Fitting a nanobody to a bacterial DNA polymerase beta domain-containing protein

The site on this bacterial DNA polymerase beta domain-containing protein posed a problem of mixed chemistry. Hydrophobic side chains on a helix lay near acidic residues, a loop and the backbone of a strand. A binder covering such a surface has to fit its nonpolar parts while compensating its charged and polar groups for the water they lose.

Target sequence: MATVGIQEQIKEICKKIVNKFHPEKIILFGSYAYGEPNQYSDVDLFVVMPFKGSSLSQVAKIITRTKPDFALDLIVCTPEQLKEKLAIHDRFIQTIVQKGKIAYEAKHD

Starting nanobody (VHH) sequence: QVQLVESGGGLVQAEGSLRLSCLVSGDISGVNSMGWYRQAPGKQREFVARIYIGGYISYADSVRGRFTISKDNSKKTLYLQMGSLQPEDTAVYYCRLLTFRTYWGQGTQVTVSS

Predicted complex (target, then binder):
């Protein structure tokens, strides 16, 4: 198997998520966004999209459809859940939004 | 609160096998994924294998075909079946559990002699 760099893997997984799920936003967080990553660091992605059911069920759907072959941590919220978490000053979510790198954002007019 | 305890490490000759276990205590209802990592002396910790919620499994290239990750939800135990062990597999092996936060075990030593 040819070795693909981690930045290309991040780009590829985001593209797959966008094409299959049409999220509103994907934010890269953790060491690859604001830390000191190494070749063994997990890639951390936060996906904002509408869905029904639990966030864990939606994670499972995304993982099953995209099948990452590298260490990926995936967190997903609906737009409503994101608003709620920010309103209660959830420290984890605040850090992602404030310090993360936007990997994808849908355009709305 | 979650705690992870690894067991099953030890000394084994090259080409041998070991099965590691990770007993999970506490509430596991929010588990996103469970996995194994390892750290050899003087090296950075590296990913070995992971099971995601929903059952998808991913392996590092260096262990694919030789290691098998599995879990038993009724026993709250994660397993790593390691076969065809080589000296370069020598490391401390760590169990990892992801919810909205990361939990690590204290590790179990695996030593593969030539």
């Amino acid at each position: 198997m040819a070795t693909v760099g981690i930045q290309e893997q991040i780009k590829e997984i985001c593209k797959k998520i966008v094409n299959k799920f049409h999220p509103e936003k994907i934010i890269l967080f953790g060491s690859y966004a604001y830390g000191e990553p190494n070749q063994y660091s997990d890639v951390d992605l936060f996906v904002v999209m509408p869905f029904k059911g639990s966030s864990l069920s939606q994670v499972a759907k995304i993982i099953t459809r995209t099948k990452p072959d590298f260490a990926l941590d995936l967190i997903v919220c609906t737009p409503e859940q994101l608003k709620e978490k920010l309103a209660i000053h959830d420290r984890f979510i605040q850090t992602i939004v404030q310090k993360g790198k936007i990997a994808y954002e849908a355009k709305h007019d | 609160q979650v705690q992870l305890v690894e067991s099953g490490g030890g000394l084994v000759q090259a080409e041998g096998s070991l099965r590691l276990s990770c007993l999970v205590s506490g509430d596991i209802s929010g588990v996103n994924s469970m996995g194994w990592y390892r750290q050899a002396p003087g090296k950075q910790r590296e990913f070995v294998a992971r099971i995601y919620i929903g059952g998808y499994i991913s392996y590092a290239d260096s262990v694919r075909g030789r290691f098998t990750i599995s879990k038993d939800n009724s026993k709250k135990t994660l397993y790593l079946q390691m076969g065809s062990l080589q000296p370069e597999d020598t490391a401390v092996y760590y169990c990892r559990l992801l919810t909205f936060r990361t939990y690590w075990g204290q590790g179990t030593q695996v030593t593969v002699s030539s």

Residues are numbered sequentially along each chain, not by an antibody scheme. All structures and outcomes here were computed, with predicted interface scores standing in for measured affinities.

In the starting model, the binder's CDR2 lay against the target's helix at Val59, Ala60 and Ile63 and against the loop that follows. Binder Tyr37, Arg50 and Arg96 met the acidic patch formed by target Asp42 and Asp73, while CDR1 reached the strand at target Leu74. Each variant was made from and compared with the best design so far, called the reference, beginning with this one.

1. The edit G54D replaced a CDR2 glycine that grazed target Ala60. The variant was predicted to bind far worse, and it could not be placed on the target with confidence. A charged side chain may have fitted badly so near the helix, or the binder's loop may have needed the flexibility of glycine.

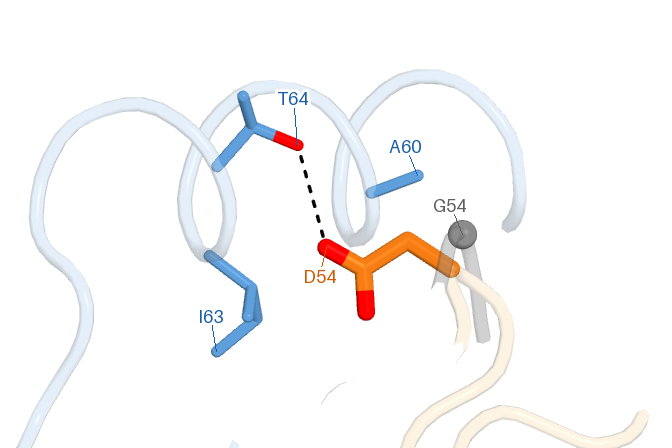
G54D near target Ala60, Ile63 and Thr64, with the old residue in gray, the new side chain in orange and target residues in blue. Throughout, dashed lines are the polar contacts of just the one model drawn; the text follows the consensus of the predictions, so the two can differ.

2. In CDR3, R96S exchanged an arginine that formed salt bridges with target Asp42 and Asp73. This was expected to hurt greatly. Ser96 made no steady contact, binder Arg50 lost its hold on target Ala71 and Leu72, and binder Ile53 lost target Val59. The salt bridges probably helped to seat the neighbouring residues as well.

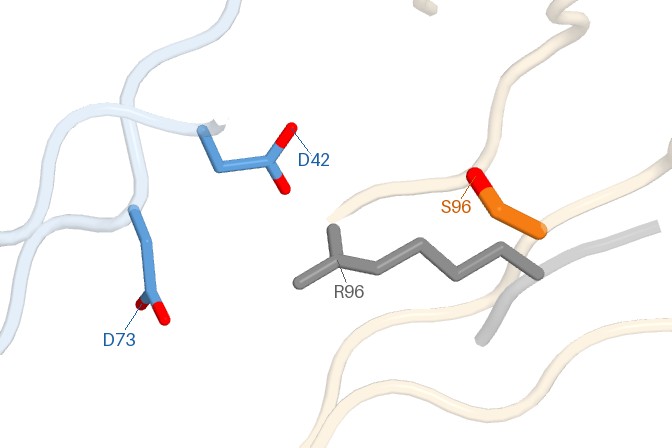
R96S beside target Asp42 and Asp73.

3. Y52L/Y56S changed two CDR2 tyrosines that both rested against target Ile63. Tyr52 also hydrogen-bonded to the target backbone at Leu72, and Tyr56 did so at Lys67 and Pro68. The result was a much poorer predicted binder, with no reliable placement. Losing the rings and their hydrogen bonds was the likely cause, though the share of each edit was unknown.

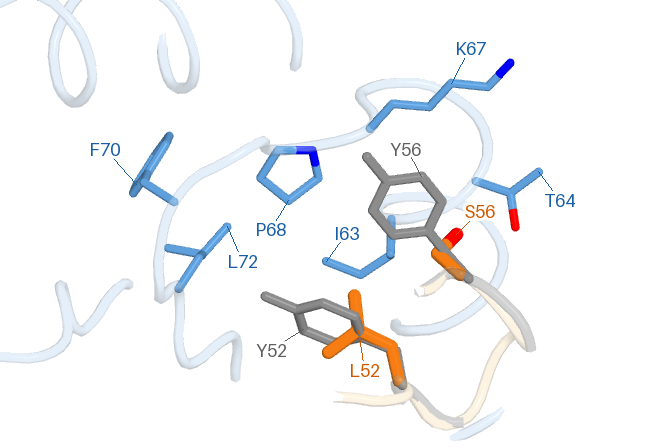
Y52L/Y56S laid onto the reference pose, with target Ile63, Lys67, Pro68 and Leu72.

4. R50M altered the CDR2 arginine that paired with target Asp42 and Asp73, lay against Ala71 and hydrogen-bonded to the Leu72 backbone. The variant was far inferior by the score. Met50 only brushed target Ala71, Leu72 and Asp73, which suggested that a long, neutral side chain could not stand in for the charged guanidinium group.

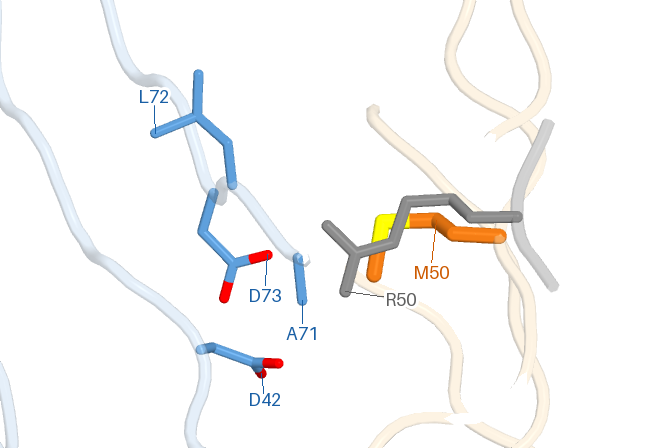
R50M among target Asp42, Ala71, Leu72 and Asp73.

5. I53V/I57R replaced two CDR2 isoleucines, of which Ile53 sat against target Val59 and Ala60 and Ile57 had no lasting contact. The variant was predicted to bind better and became the reference. Val53 kept the helix contacts and added target Leu56, while Arg57 found no steady partner. The smaller valine may have fitted the hydrophobic helix face more closely, but an indirect effect of the arginine could not be excluded.

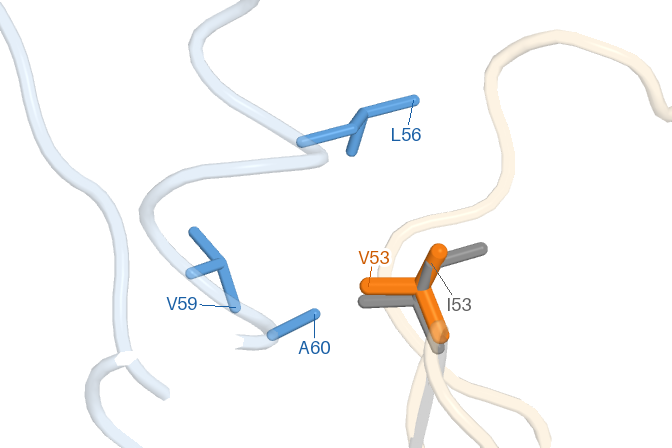
I53V against target Leu56, Val59 and Ala60.

6. Y52I put a branched aliphatic residue in place of the tyrosine that spanned target Ile63 and the Leu72 backbone. It was predicted to impair binding severely, and the modelled complex was uncertain. Hydrophobicity alone appeared insufficient here, since isoleucine has neither the reach of tyrosine nor its hydroxyl.

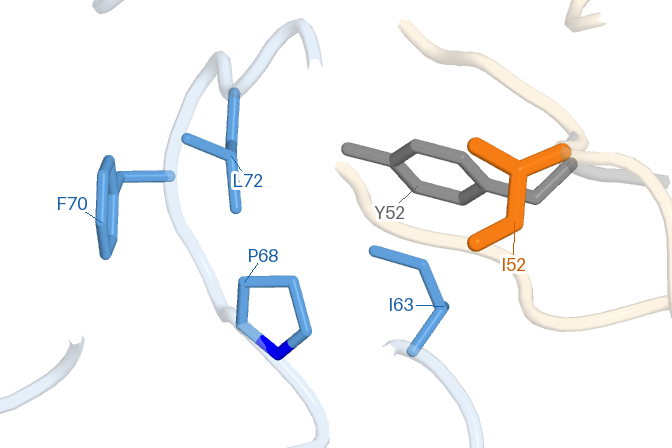
Y52I superimposed on the reference pose, near target Ile63, Pro68, Phe70 and Leu72.

7. Y52T offered a small, hydroxyl-bearing side chain where the same tyrosine met target Ile63 and Leu72. This variant was a far poorer predicted binder and had no dependable pose. The threonine hydroxyl probably lay too close to the binder's own backbone to replace one held at the end of a ring.

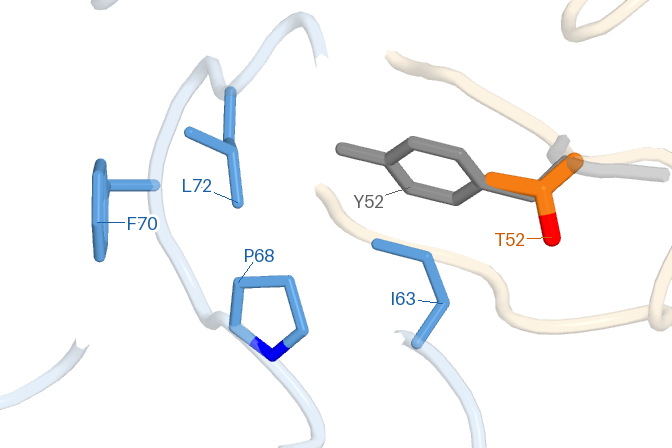
Y52T laid onto the reference pose, with target Ile63, Pro68, Phe70 and Leu72.

8. S58A removed the hydroxyl of a CDR2 serine in light contact with target Pro68, Asp69 and Phe70. Predicted binding was about the same, and the edit was not kept. Ala58 merely skimmed target Pro68, so the hydroxyl had apparently contributed little.

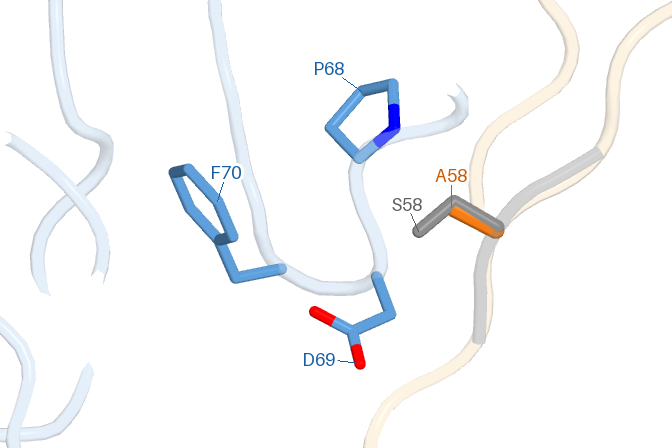
S58A beside target Pro68, Asp69 and Phe70.

9. Y56A/Y59W shrank one CDR2 tyrosine and enlarged another. Tyr56 lay on target Ile63, Lys67 and Pro68 and hydrogen-bonded to the loop backbone, whereas Tyr59 hardly reached target Asp69. The pair was expected to hurt badly. Ala56 only grazed target Ile63 and Trp59 had no steady partner, although CDR3 gained contacts with target Ile75 and Lys85. Loss of Tyr56 seemed the likelier cause, but it was not isolated.

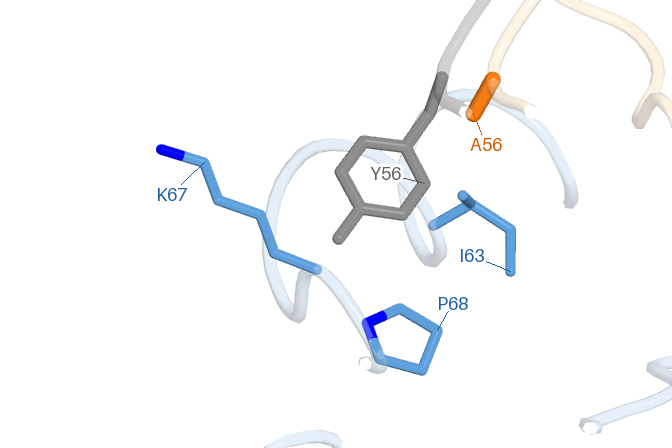
Y56A facing target Ile63, Lys67 and Pro68.

10. In CDR1, N32Y replaced an asparagine that hydrogen-bonded to the backbone of target Leu74. The variant was predicted to bind much worse. Tyr32 lay against target Ser55, Leu56, Val59 and Ile75, and binder Phe100 gained contacts too, but the hydrogen bond was gone. The extra packing apparently did not make up for forcing a bulky ring into a place suited to a small polar group.

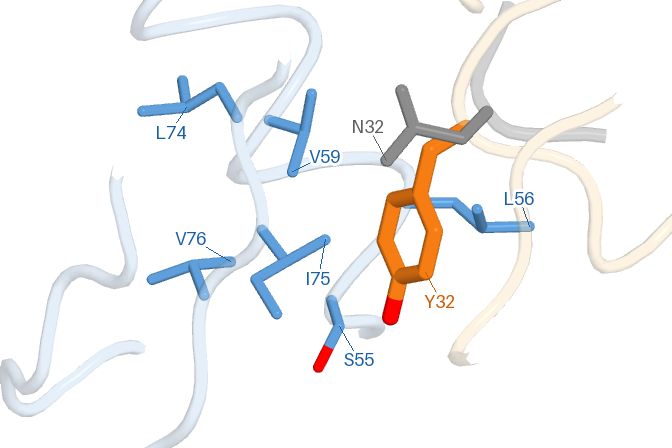
N32Y among target Ser55, Leu56, Val59, Leu74 and Ile75.

11. G30S/Y52F changed a CDR1 glycine at the fringe of target Leu56 and removed the hydroxyl from the tyrosine bonded to target Leu72. The variant was greatly inferior by the score. Ser30 remained marginal, and Phe52 touched target Ile63 and Asp73 without the backbone hydrogen bond. New interactions, including binder Ser33 with target Asp73 and binder Arg96 with target Asp44, hinted at a shifted interface. The missing hydroxyl was a plausible cause, though G30S may have contributed.

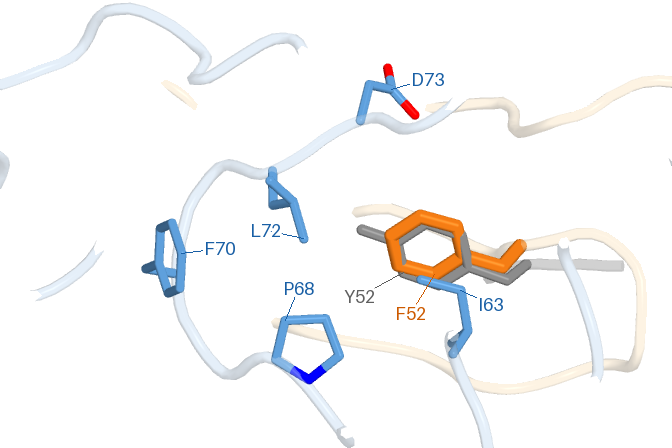
Y52F near target Ile63, Leu72 and Asp73.

12. Y59R placed a positive charge where a CDR2 tyrosine just reached target Asp69. Predicted binding was essentially unchanged, and the reference stood. Arg59 formed no steady contact, even with that aspartate, which suggested a position outside the working interface.

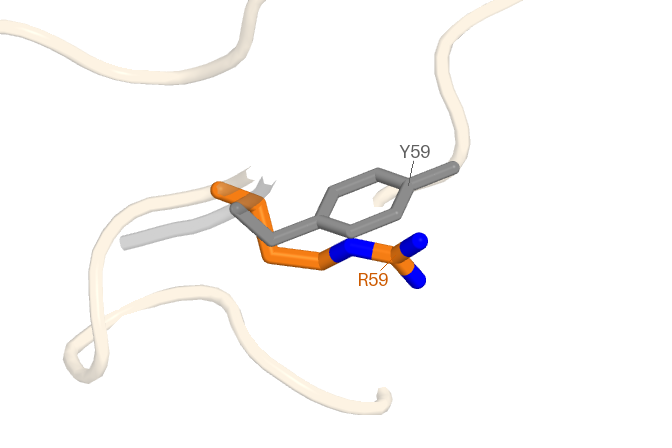
Y59R, with no target residue near enough to be drawn.

13. R50S shortened the arginine that engaged target Asp42, Asp73 and the Leu72 backbone. It was predicted to impair binding greatly. Ser50 made no lasting contact, presumably because it had neither the length nor the charge to engage the acidic patch.

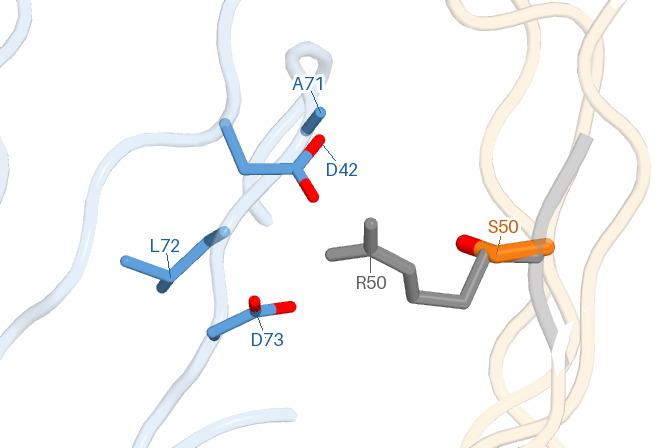
R50S opposite target Asp42, Ala71, Leu72 and Asp73.

14. S58L put a larger, nonpolar side chain in place of the serine that skimmed target Pro68, Asp69 and Phe70. The variant was a better predicted binder and was carried forward as the reference. Leu58 settled against target Asp69 and Phe70, and binder Gln44 gained target Tyr40, although binder Val53 lost target Leu56. Leucine probably filled a gap beside the loop that serine and alanine were too short to close.

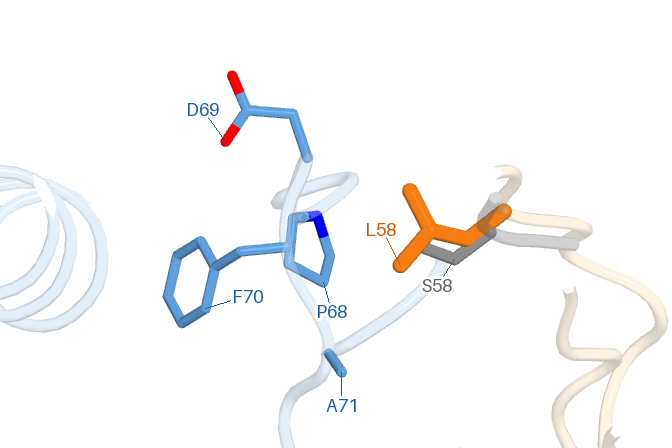
S58L alongside target Pro68, Asp69, Phe70 and Ala71.

15. R50F substituted an aromatic ring for the arginine that contacted target Asp42, Ala71, Leu72 and Asp73. The variant was predicted to bind far worse. Phe50 retained only Ala71, and binder Tyr56 lost its hydrogen bond to target Lys67. Together with methionine and serine, this pointed to a need for arginine's charge and hydrogen bonding, which bulk could not supply.

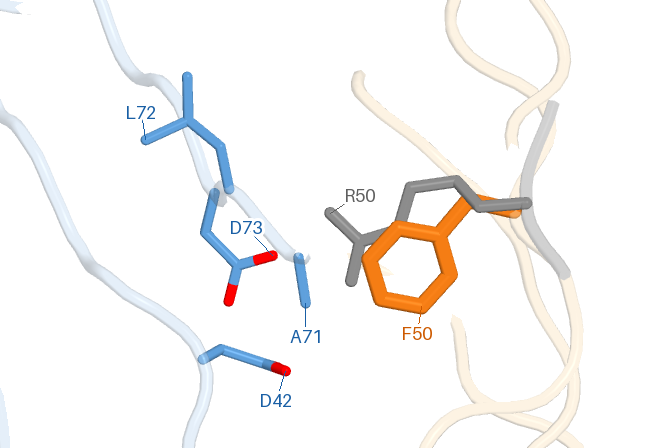
R50F with target Asp42, Ala71, Leu72 and Asp73.

16. V31I lengthened a CDR1 valine that scarcely touched target Leu56. The variant was about level with the reference by the score and was not adopted. Ile31 made the same faint contact, so the added carbon seemed to bury little.

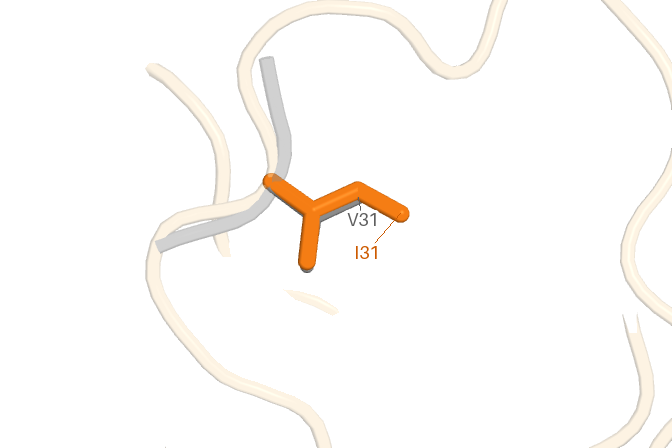
V31I, with no target residue within drawing distance.

17. F100D introduced an acid in CDR3, where the reference's phenylalanine made only glancing contact with target Phe92. The edit was expected neither to help nor to hurt, and it was left out. Asp100 was just as marginal, while binder Val53 regained target Leu56. The ring had apparently carried little of the interface despite its size.

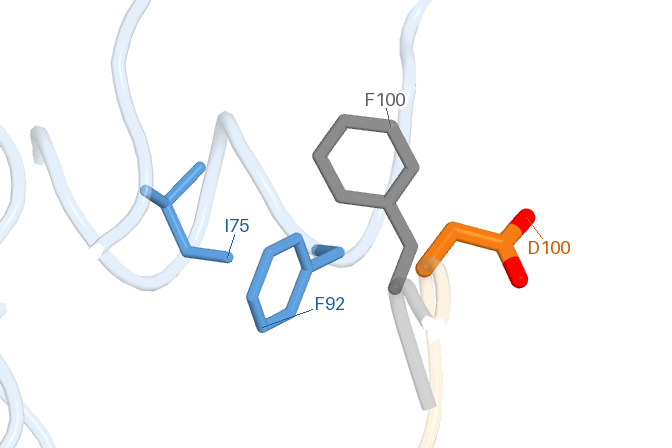
F100D near target Ile75 and Phe92.

18. N32Q added a methylene group to the asparagine bonded to the backbone of target Leu74. The variant was a poorer predicted binder, though the drop was smaller than with tyrosine. Gln32 kept the hydrogen bond and touched target Val59, while binder Val53 traded target Val59 for Leu56. The longer amide may have crowded its neighbour on the helix, implying that size mattered as well as bonding.

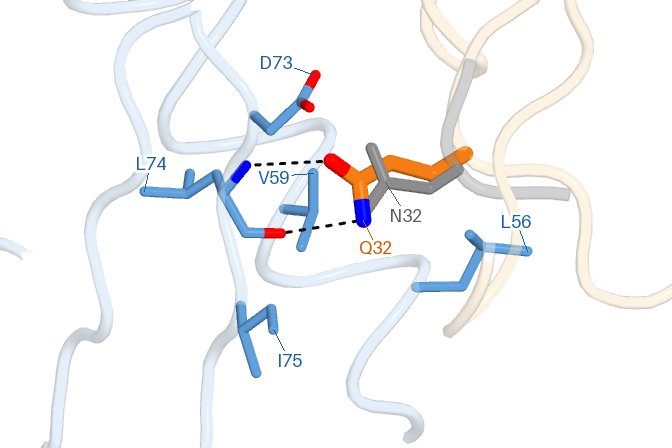
N32Q among target Leu56, Val59, Asp73, Leu74 and Ile75.

19. Y52K set a flexible, charged side chain in place of the tyrosine that contacted target Ile63 and the Leu72 backbone. It was expected to hurt severely, and no trustworthy pose emerged. Lysine can donate hydrogen bonds, but it lacks a rigid ring, and its charge was probably costly to bury beside Ile63.

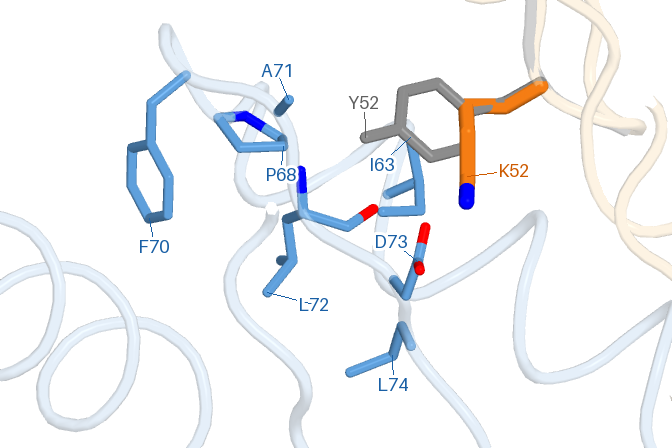
Y52K superimposed on the reference pose, with target Ile63, Pro68 and Phe70 through Leu74.

The best design overall was variant 14, which carried I53V/I57R/S58L. It was predicted to bind better than the starting nanobody, and its interface was modelled with confidence.

Final sequence: QVQLVESGGGLVQAEGSLRLSCLVSGDISGVNSMGWYRQAPGKQREFVARIYVGGYRLYADSVRGRFTISKDNSKKTLYLQMGSLQPEDTAVYYCRLLTFRTYWGQGTQVTVSS

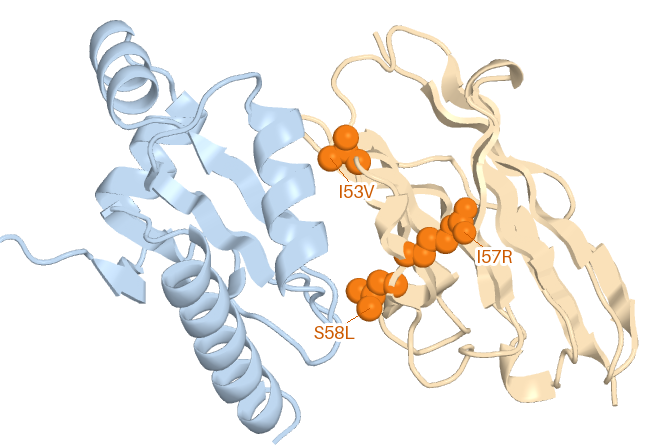
The final complex, with the target in pale blue, the binder in pale orange and the side chains that differ from the start as orange spheres.

For this target, the predictions favored a binder with a precise polar core. Binder Arg50 and Arg96 supplied long, positive side chains for target Asp42 and Asp73. Binder Tyr52 combined a ring against target Ile63 with a hydrogen bond to the Leu72 backbone, and the compact binder Asn32 bonded to the same strand at Leu74. Binder Tyr56 appeared to do similar work on the target loop, although it was never edited alone. The framework contacts, from binder Tyr37, Gln44, Glu46 and Phe47, went untested.

Around that core, the predictions favored aliphatic side chains of suitable size: leucine at binder position 58 against target Asp69 and Phe70, and valine at 53 against the helix, the latter tested only with Arg57. Binder positions 31, 59 and 100 tolerated the single edits tried there. The models argued against neutralizing either core arginine, replacing Tyr52, enlarging Asn32 or putting aspartate at Gly54, even where a replacement brought new contacts.